# Mutations in a nanobody against ribosomal protein L10

## Starting design

The target is bacterial 50S ribosomal protein L10, a component of the large ribosomal subunit. Everything here, structures and outcomes alike, is computed; no assay has tested any of these proteins.

Target sequence: MALNLQDKQAIVAEVSEVAKGALSAVVADSRGVTVDKMTELRKAGREAGVYMRVVRNTLLRRVVEGTQFECLKDTFVGPTLIAYSMEHPGAAARLFKRVRESECKI

Starting nanobody sequence: QVQLQESGGGLVQPGGSLRLSCAASGSSVSDLFMGWYRQAPGKQRELVAAIFRSGSTRYADSVKGRFTISRDNAKNTVYLQMNSLKPEDTAVYYCTAFDFDTYDEYWGQGTQVTVSS

Co-folded model of the target and the binder:
């Protein structure tokens, strides 16, 4: 089922608001990340204060506009996992370091 | 390596003010993410305020409008100005530094702030 306009606007608004409070951001290609690995990432992220979401690259460009993370816009290829450290500036990078050996790439 | 020394904590009445200082050595504060965290007894440590290398700042919602983070590059020191203090601000306050290039992190020993009648 394709997202309607209201769903797209809600995603952009939510992820954009989170970006304003974030201490750092990491991006990864979400293709090849299994459902089990995504579940592990989301659990570890909640424990580490990391917000994460898979977002289409076109929506993600709008999300990073006007934020300190605009430098990431050239990294978006396909469906992208974006992760924001909300509590500690190194949390997202550390989280993805542990998962990168499991198919997640930054 | 980088060493951080906090000072300026103490006992203050509600509505009062304190200024915390974090003197750094081993690296320039202008090259680092600098932050203040606090931890009250029985609670998890929480971010209070941060200043990025660019000078951009971030604040916890609970302190916005009352606390101000700043840095003085000449003194290699970061400050937390705390105004309109409330009893719920009582905690040990920790200065932290983070290097986004190396991912090294550094912590001070903490300074106690107590807001009580």
């Amino acid at each position: 089922m394709a997202l309607n306009l209201q769903d797209k606007q809600a995603i952009v608004a939510e992820v954009s608001e989170v970006a304003k409070g974030a201490l750092s951001a990491v991006v990864a290609d979400s293709r090849g990340v299994t459902v089990d690995k995504m579940t592990e990432l989301r659990k570890a992220g909640r424990e580490a204060g990391v917000y994460m979401r898979v977002v289409r690259n076109t929506l993600l460009r709008r999300v990073v506009e006007g934020t300190q993370f605009e430098c990431l816009k050239d990294t978006f290829v396909g469906p992208t996992l974006i992760a924001y450290s909300m509590e500690h500036p190194g949390a997202a990078a550390r989280l993805f370091k542990r998962v990168r050996e499991s198919e997640c790439k930054i | 390596q980088v060493q951080l020394q906090e000072s300026g904590g103490g006992l203050v009445q509600p509505g009062g003010s304190l200024r915390l200082s974090c003197a750094a050595s081993g690296s320039s504060v202008s090259d680092l993410f600098m932050g203040w965290y606090r931890q009250a007894p029985g609670k998890q440590r929480e971010l209070v305020a941060a200043i990025f290398r660019s000078g951009s700042t971030r604040y916890a919602d609970s302190v916005k409008g009352r606390f101000t983070i700043s840095r003085d590059n000449a003194k290699n020191t970061v400050y937390l100005q705390m105004n309109s203090l409330k009893p719920e601000d009582t905690a040990v306050y920790y200065c932290t530094a983070f290097d986004f290039d190396t991912y090294d992190e550094y912590w001070g020993q903490g300074t106690q702030v107590t807001v009580s009648s």

Residues are numbered sequentially along each chain, not by an antibody scheme. In the modelled pose, the nanobody covers a patch of L10 built from strand residues L23 and S24, the loop around H88 and P89, and the helix carrying G90, A93 and R94.

Three hydrophobic binder residues gather near the target's L23: F33 in CDR1, which also touches P89, F52 in CDR2, and L47 from the framework. R58 in CDR2 uses its side chain to hydrogen-bond the backbone of K20, and framework Y37 does the same to the backbone of E87. CDR3 supplies the rest. F98 rests against P89 and G90, F100 against S24 and P89, and Y103 against G90 and A93, while E105 hydrogen-bonds H88 and forms a salt bridge with R94.

Each mutant below is compared with the parent sequence, meaning the best design up to that point.

## R58H/Y103T

This double mutant is predicted to weaken binding, so the starting design remains the parent sequence. In CDR2, H58 gives up the hydrogen bond to the K20 backbone and instead contacts G21 and L23. In CDR3, T103 leaves G90 and A93 and only grazes R94. A new salt bridge between binder D101 and target K105 does not make up the difference. Threonine's smaller surface may be part of the cost, but the two mutations are not separated.

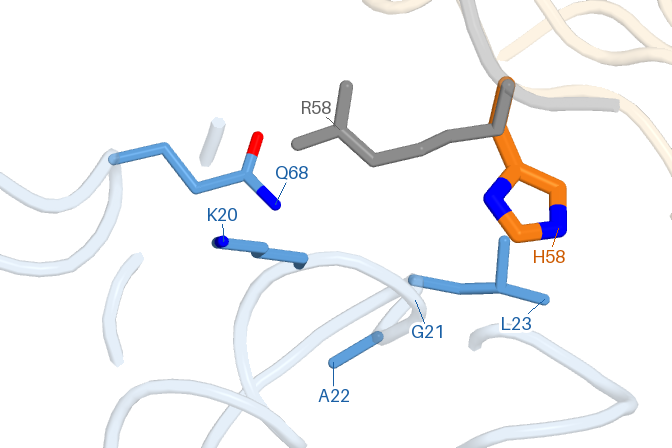
Close-up of R58H, with the old side chain gray, the new one orange and target residues including K20, G21 and L23 blue. Dashes in these pictures mark polar contacts in a single prediction; the text goes by what most predictions agree on, which may be fewer bonds.

## F100Y

The predicted effect is negative, and the parent sequence stands. F100, in CDR3, lies against S24 and P89. Y100 keeps P89, adds I106 and gains a hydrogen bond to the backbone of L23, but no longer touches S24. On contacts alone this looks like a fair exchange. One possible reason for the loss is that the added hydroxyl is poorly suited to a largely apolar setting.

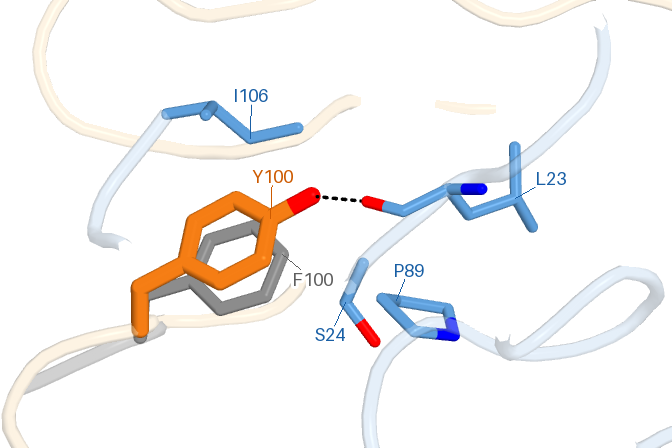
Close-up of F100Y beside target residues L23, S24, P89 and I106.

## Y103W

This mutant scores below the parent sequence, which is kept. Y103 sits in CDR3 against G90 and A93, two small residues on the target helix. The model does not place the tryptophan mutant reliably, so its contacts cannot be read. Tryptophan is larger than tyrosine, and the extra bulk may be hard to accommodate here.

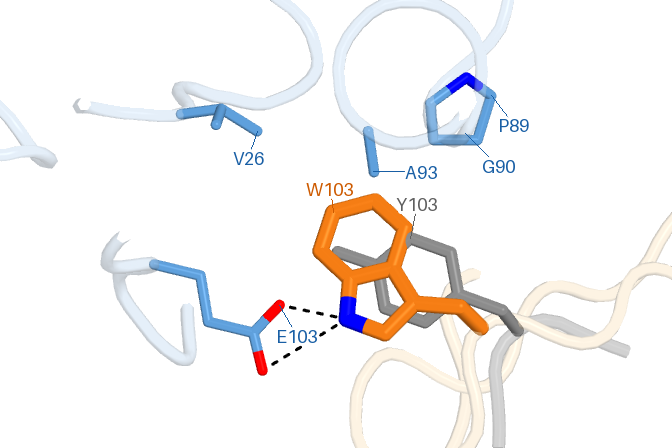
Close-up of Y103W, with target residues including P89, G90, A93 and E103.

## F33L/R58Y/F98Y

Binding is predicted to weaken greatly, and the parent sequence is unchanged. The triple mutant alters three sets of contacts at once: F33 with L23 and P89, R58 with the K20 backbone, and F98 with P89 and G90. No dependable pose is available for the mutant, so what replaces them is unknown. Leucine at 33 removes an aromatic ring and tyrosine at 58 removes a positive charge, but this result alone cannot assign the loss to any one mutation.

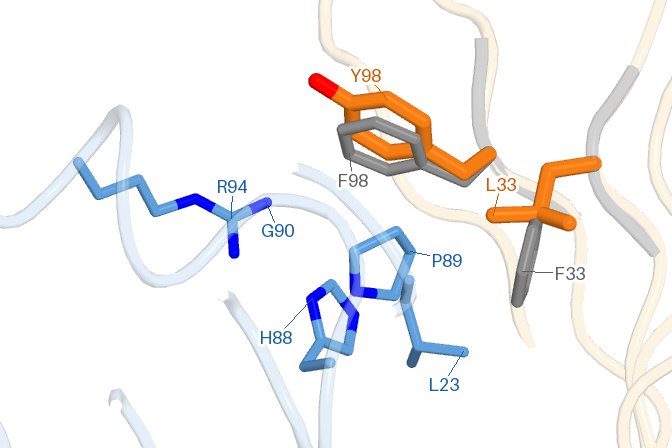
Close-up of F33L and F98Y laid onto the earlier design's pose, with target residues including L23, P89 and G90.

## F33L

On its own, this mutation also scores far below the parent sequence, and it is not carried forward. F33 is the CDR1 residue that touches both L23 and P89. Leucine is still hydrophobic, yet the mutant has no trustworthy modelled pose. The likely inference is that the aromatic ring matters here, not just hydrophobicity. The single mutation is enough to produce a large predicted loss, although R58Y and F98Y could still have contributed to the triple mutant's result.

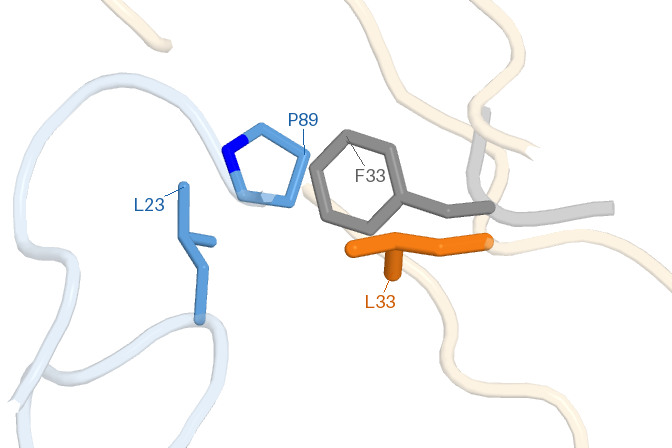
Close-up of F33L beside target residues L23 and P89.

## F33S/R58H/F98W

The predicted effect is strongly negative, so the parent sequence stays in place. Positions 33, 58 and 98 change together again, this time to a small polar residue, a histidine and a larger aromatic. The mutant's pose is too uncertain to show which contacts survive. Serine offers little apolar surface to L23 and P89, which probably hurts, but the shares of the other two mutations remain open.

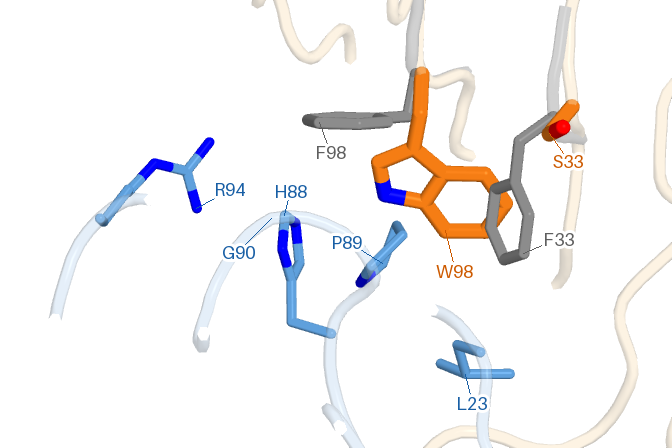
Close-up of F33S and F98W laid onto the earlier design's pose, with target residues including L23, P89 and G90.

## Y103F/E105H

This pair is predicted to weaken binding by a large margin, and the parent sequence is retained. Both residues lie in CDR3: Y103 covers G90 and A93, while E105 hydrogen-bonds H88 and pairs with the positive charge of R94. The mutant's interface cannot be modelled with confidence. Histidine lacks glutamate's negative charge, so losing the partner for R94 is a plausible cost. Whether Y103F also does harm is not resolved.

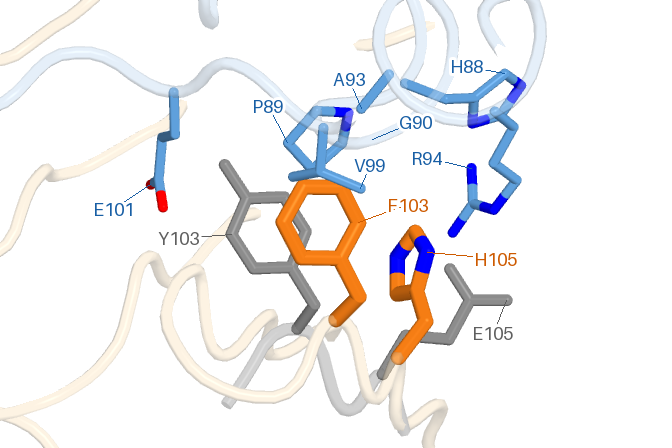
Close-up of Y103F and E105H, with target residues including H88, G90, A93 and R94.

## T96Y/Y103R

This double mutant is predicted to strengthen binding and becomes the new parent sequence. T96, in CDR3, has no steady contact with the target; Y96 reaches P89. R103 keeps A93, gives up G90 and forms salt bridges with the target's E101 and E103, although it also lies close to the like-charged K105. Elsewhere, F100 contacts K105 and hydrogen-bonds it through the binder's backbone, W107 meets H88, and the salt bridge from binder E105 to R94 is lost. Arginine's charge suits the two glutamates, but the gain belongs to the pair.

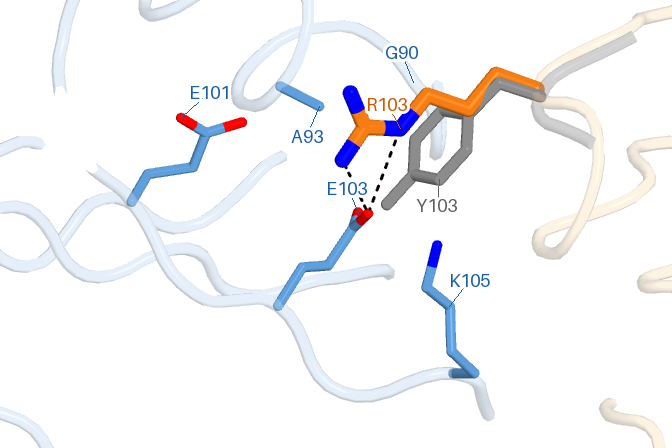
Close-up of Y103R, with target residues G90, A93, E101, E103 and K105.

## F98Y

Now made alone, F98Y scores above the parent sequence and is carried forward. In CDR3, Y98 touches the same target residues as phenylalanine did, P89 and G90. Around it, F100 gains contact with E103, while R53 in CDR2 loses a hydrogen bond to the K105 backbone. These small shifts do not clearly explain the improvement. Tyrosine keeps the aromatic ring and adds a polar group, which may be better tolerated here than at position 100.

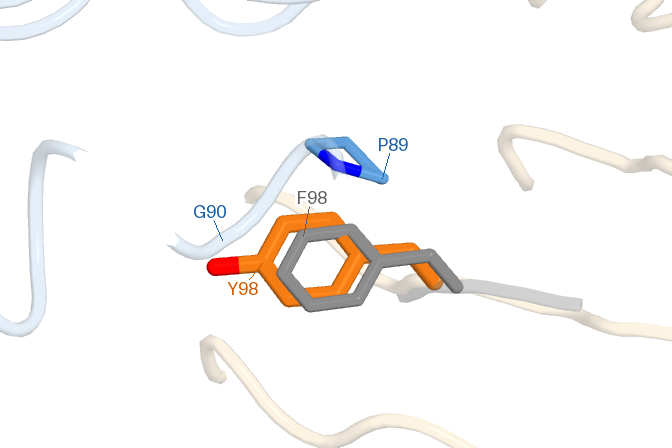
Close-up of F98Y beside target residues P89 and G90.

## F33S

The predicted effect is strongly negative, and the parent sequence does not change. Here serine replaces F33 without other mutations, removing the CDR1 ring that touches L23 and P89. The model again offers no reliable pose. Serine is small and polar, a poor substitute for an aromatic side chain between two apolar residues, which likely accounts for much of the loss.

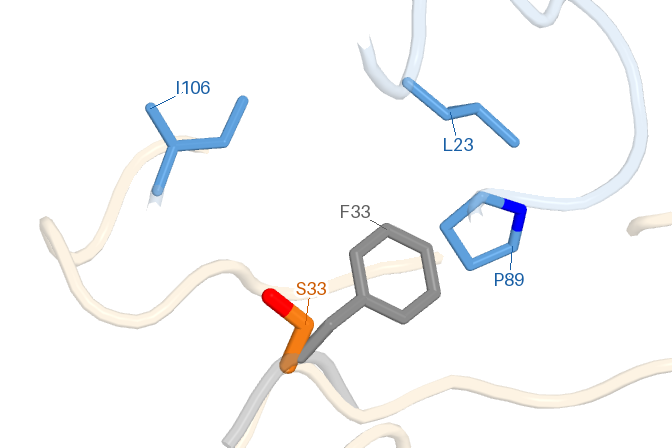
Close-up of F33S laid onto the earlier design's pose, with target residues L23, P89 and I106.

## F52T

Binding is predicted to weaken greatly, so F52 is kept. In the current parent sequence, this CDR2 phenylalanine touches L23, Q68 and I106. T52 makes only slight contact with I106. Two gains, a hydrogen bond from R53 to the K105 backbone and contact between binder R103 and target E103, do not offset this. Threonine is probably too small to fill the space left by the ring.

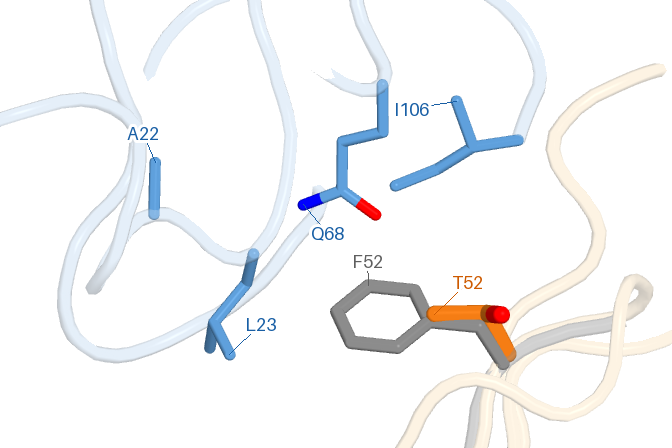
Close-up of F52T, with target residues A22, L23, Q68 and I106.

## R103Y

Returning this position to tyrosine scores below the parent sequence, so R103 stays. Y103 hydrogen-bonds K105 but loses A93 and both salt bridges, to the target's E101 and E103. R53 regains a hydrogen bond to the K105 backbone, but its backbone bond with I106 disappears, as do the contacts of F52 with Q68 and F100 with E103. Losing all contact with the two glutamates is the likeliest cost. With Y96 and Y98 in place, arginine is therefore predicted to be better than tyrosine here.

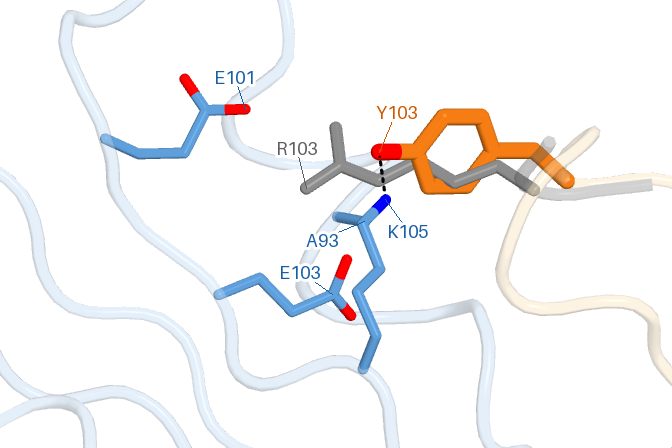
Close-up of R103Y, with target residues A93, E101, E103 and K105.

## F33N/Y98A/D101E

This triple mutant scores far below the parent sequence and is set aside. N33 replaces the ring facing L23 and P89, A98 removes the one facing P89 and G90, and E101 replaces a binder aspartate that makes only marginal contact with K105. No credible pose shows the new contacts. Losing two aromatic side chains probably explains the large drop, though the mutations cannot be weighed separately.

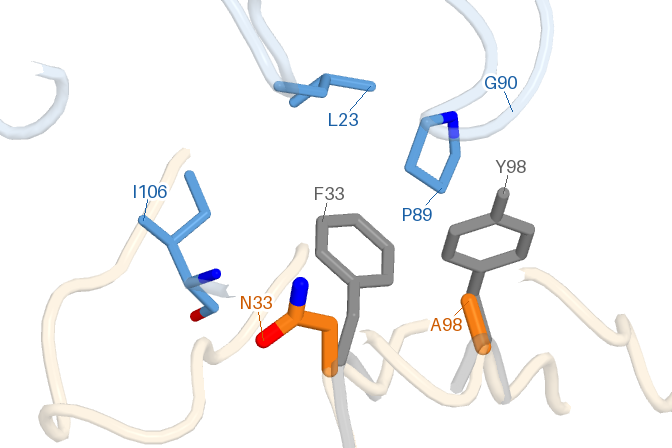
Close-up of F33N and Y98A laid onto the earlier design's pose, with target residues L23, P89, G90 and I106.

## R103N

The predicted effect is neutral, and the parent sequence keeps its arginine. N103 loses A93 and both salt bridges but hydrogen-bonds the target's E103. R53 changes its hydrogen bonding as well, reaching the backbones of K105 and I106 with its side chain while losing its backbone bond to I106, and F100 lets go of E103. A full positive charge thus seems unnecessary at 103; a compact polar residue that still engages E103 may be enough.

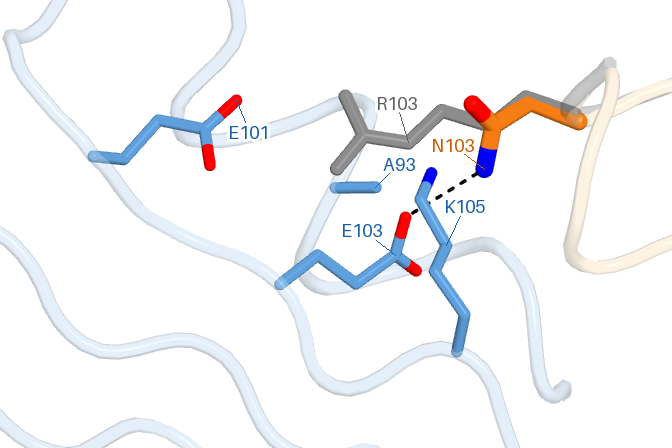
Close-up of R103N, with target residues A93, E101, E103 and K105.

## F52I/F100L

The pair is predicted to weaken binding greatly, leaving the parent sequence as it was. Both mutations exchange an aromatic side chain for an aliphatic one. F52 covers L23, Q68 and I106; F100 touches S24, P89, E103, K105 and I106. The mutant's pose is not dependable. Because both replacements remain hydrophobic, the loss hints that ring shape or size matters, without showing at which position.

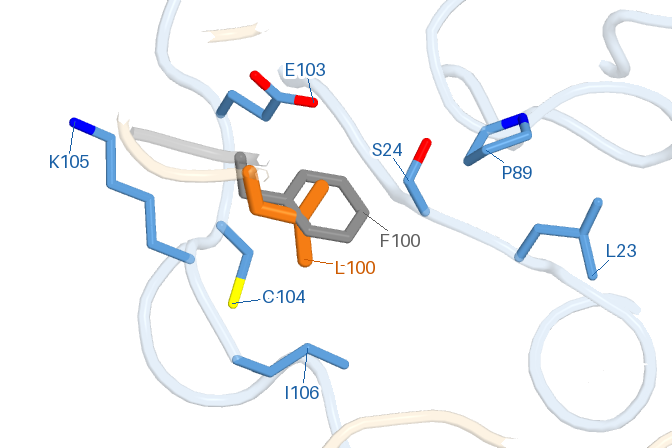
Close-up of F100L, with target residues including S24, P89, K105 and I106.

## Y98W/R103H

This mutant scores far below the parent sequence, which is retained. W98 still touches P89 and G90, and H103 hydrogen-bonds the target's E103 in place of arginine's salt bridges and contact with A93. F100 also loses E103. Asparagine made a similar exchange at 103 without a predicted penalty, so these contacts do not explain so large a drop. Tryptophan's extra bulk is one possible cause.

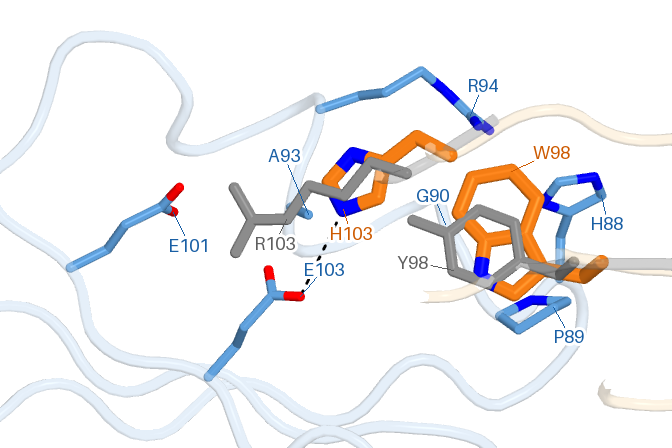
Close-up of Y98W and R103H, with target residues including P89, G90, A93 and E103.

## F33V/E105Q

The predicted effect is strongly negative, and neither mutation is kept. V33 loses L23 and retains only a light touch on P89. Q105 meets R94 as weakly as E105 does in this parent sequence. R58 gains L23 and Y98 hydrogen-bonds E103, while F52 loses Q68 and F100 loses P89. Valine's smaller, non-aromatic side chain is the more visible weakness, but the glutamine may also contribute.

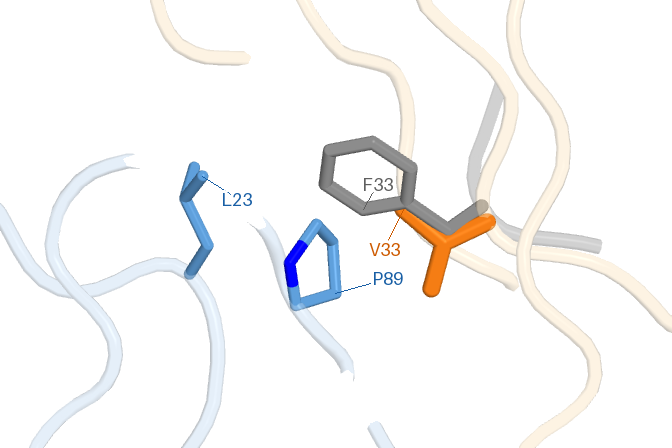
Close-up of F33V beside target residues L23 and P89.

## L32Y/T57L/D101E

This triple mutant is predicted to strengthen binding and becomes the parent sequence. In CDR3, binder E101 turns a marginal contact with K105 into a firm one with a salt bridge; glutamate has aspartate's charge on a longer side chain, which may help it reach. R53 now hydrogen-bonds the backbones of K105 and I106 with its side chain, though it loses other contact with I106. Neither Y32 in CDR1 nor L57 in CDR2 has a steady target contact, and nor did the residues they replace. Their contribution is unknown, so the gain stays with the set.

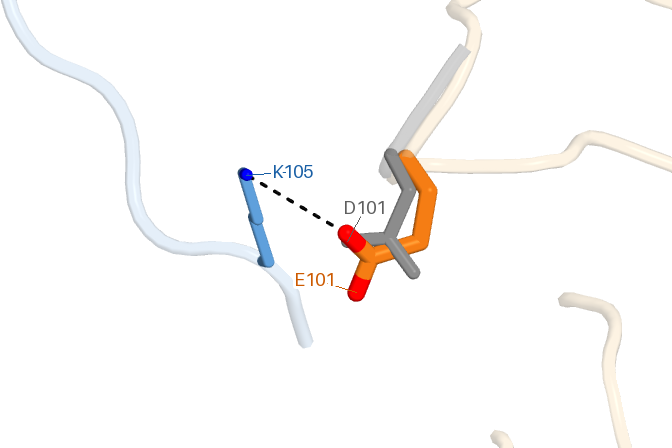
Close-up of D101E beside target residue K105.

## Y98F/E105Y

Binding is predicted to weaken greatly, and the parent sequence holds. F98 still rests on P89 and G90. Y105 only brushes R94, where E105 now forms a salt bridge, and the salt bridge between binder E101 and target K105 is lost too. Tyrosine cannot supply glutamate's negative charge, a likely cost, but reverting Y98 may also contribute.

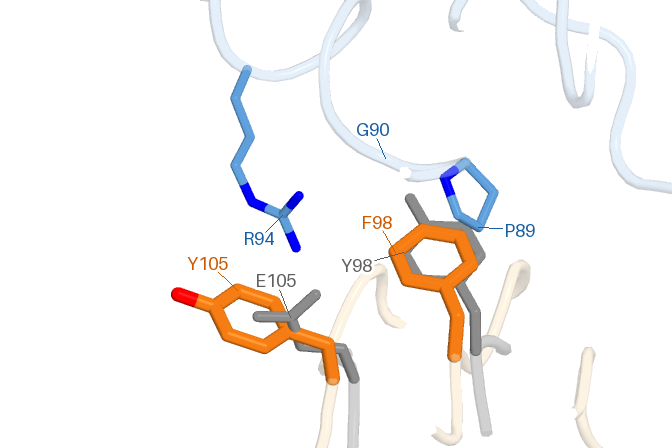
Close-up of Y98F and E105Y, with target residues P89, G90 and R94.

## Best sequence

The best design is the L32Y/T57L/D101E mutant, which also carries T96Y, F98Y and Y103R. It is predicted to bind far better than the starting design, with a confidently modelled interface.

Final nanobody sequence: QVQLQESGGGLVQPGGSLRLSCAASGSSVSDYFMGWYRQAPGKQRELVAAIFRSGSLRYADSVKGRFTISRDNAKNTVYLQMNSLKPEDTAVYYCYAYDFETRDEYWGQGTQVTVSS

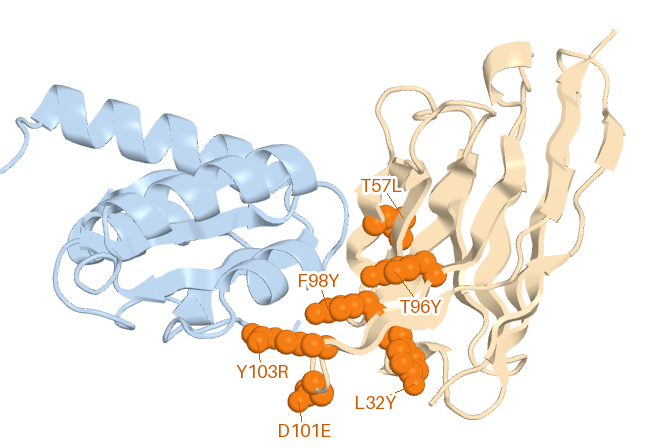
The whole final complex, with the target pale blue, the binder pale orange and the side chains that differ from the start shown as orange spheres.

## What this target wants from a binder

The predictions favor an aromatic core over L23 and P89. Phenylalanine at 33 is the clearest requirement: leucine and serine each cause a large predicted loss alone, and mutants containing valine or asparagine there fare just as poorly. F52 also appears important, since threonine is too little. F100 is preferred to tyrosine, and the isoleucine and leucine pair suggests that aliphatic replacements at 52 and 100 are risky.

At 98, against P89 and G90, tyrosine is favored over phenylalanine; tryptophan and alanine appear only in losing combinations. Y96 adds contact with P89, but its own value is untested.

Around the rim, the predictions favor matching charge. Binder position 103 faces the target's E101 and E103 and suits arginine or asparagine better than a bulky aromatic. A negative side chain at binder position 105 can pair with R94, and a glutamate at binder position 101 can pair with K105, though neither effect has been isolated. R58 is best left alone for its bond to the K20 backbone, with the caution that it was only ever changed alongside other residues.

The changes to avoid are trimming the aromatic core, adding bulk beside G90 and A93, and, more tentatively, removing negative charge near R94.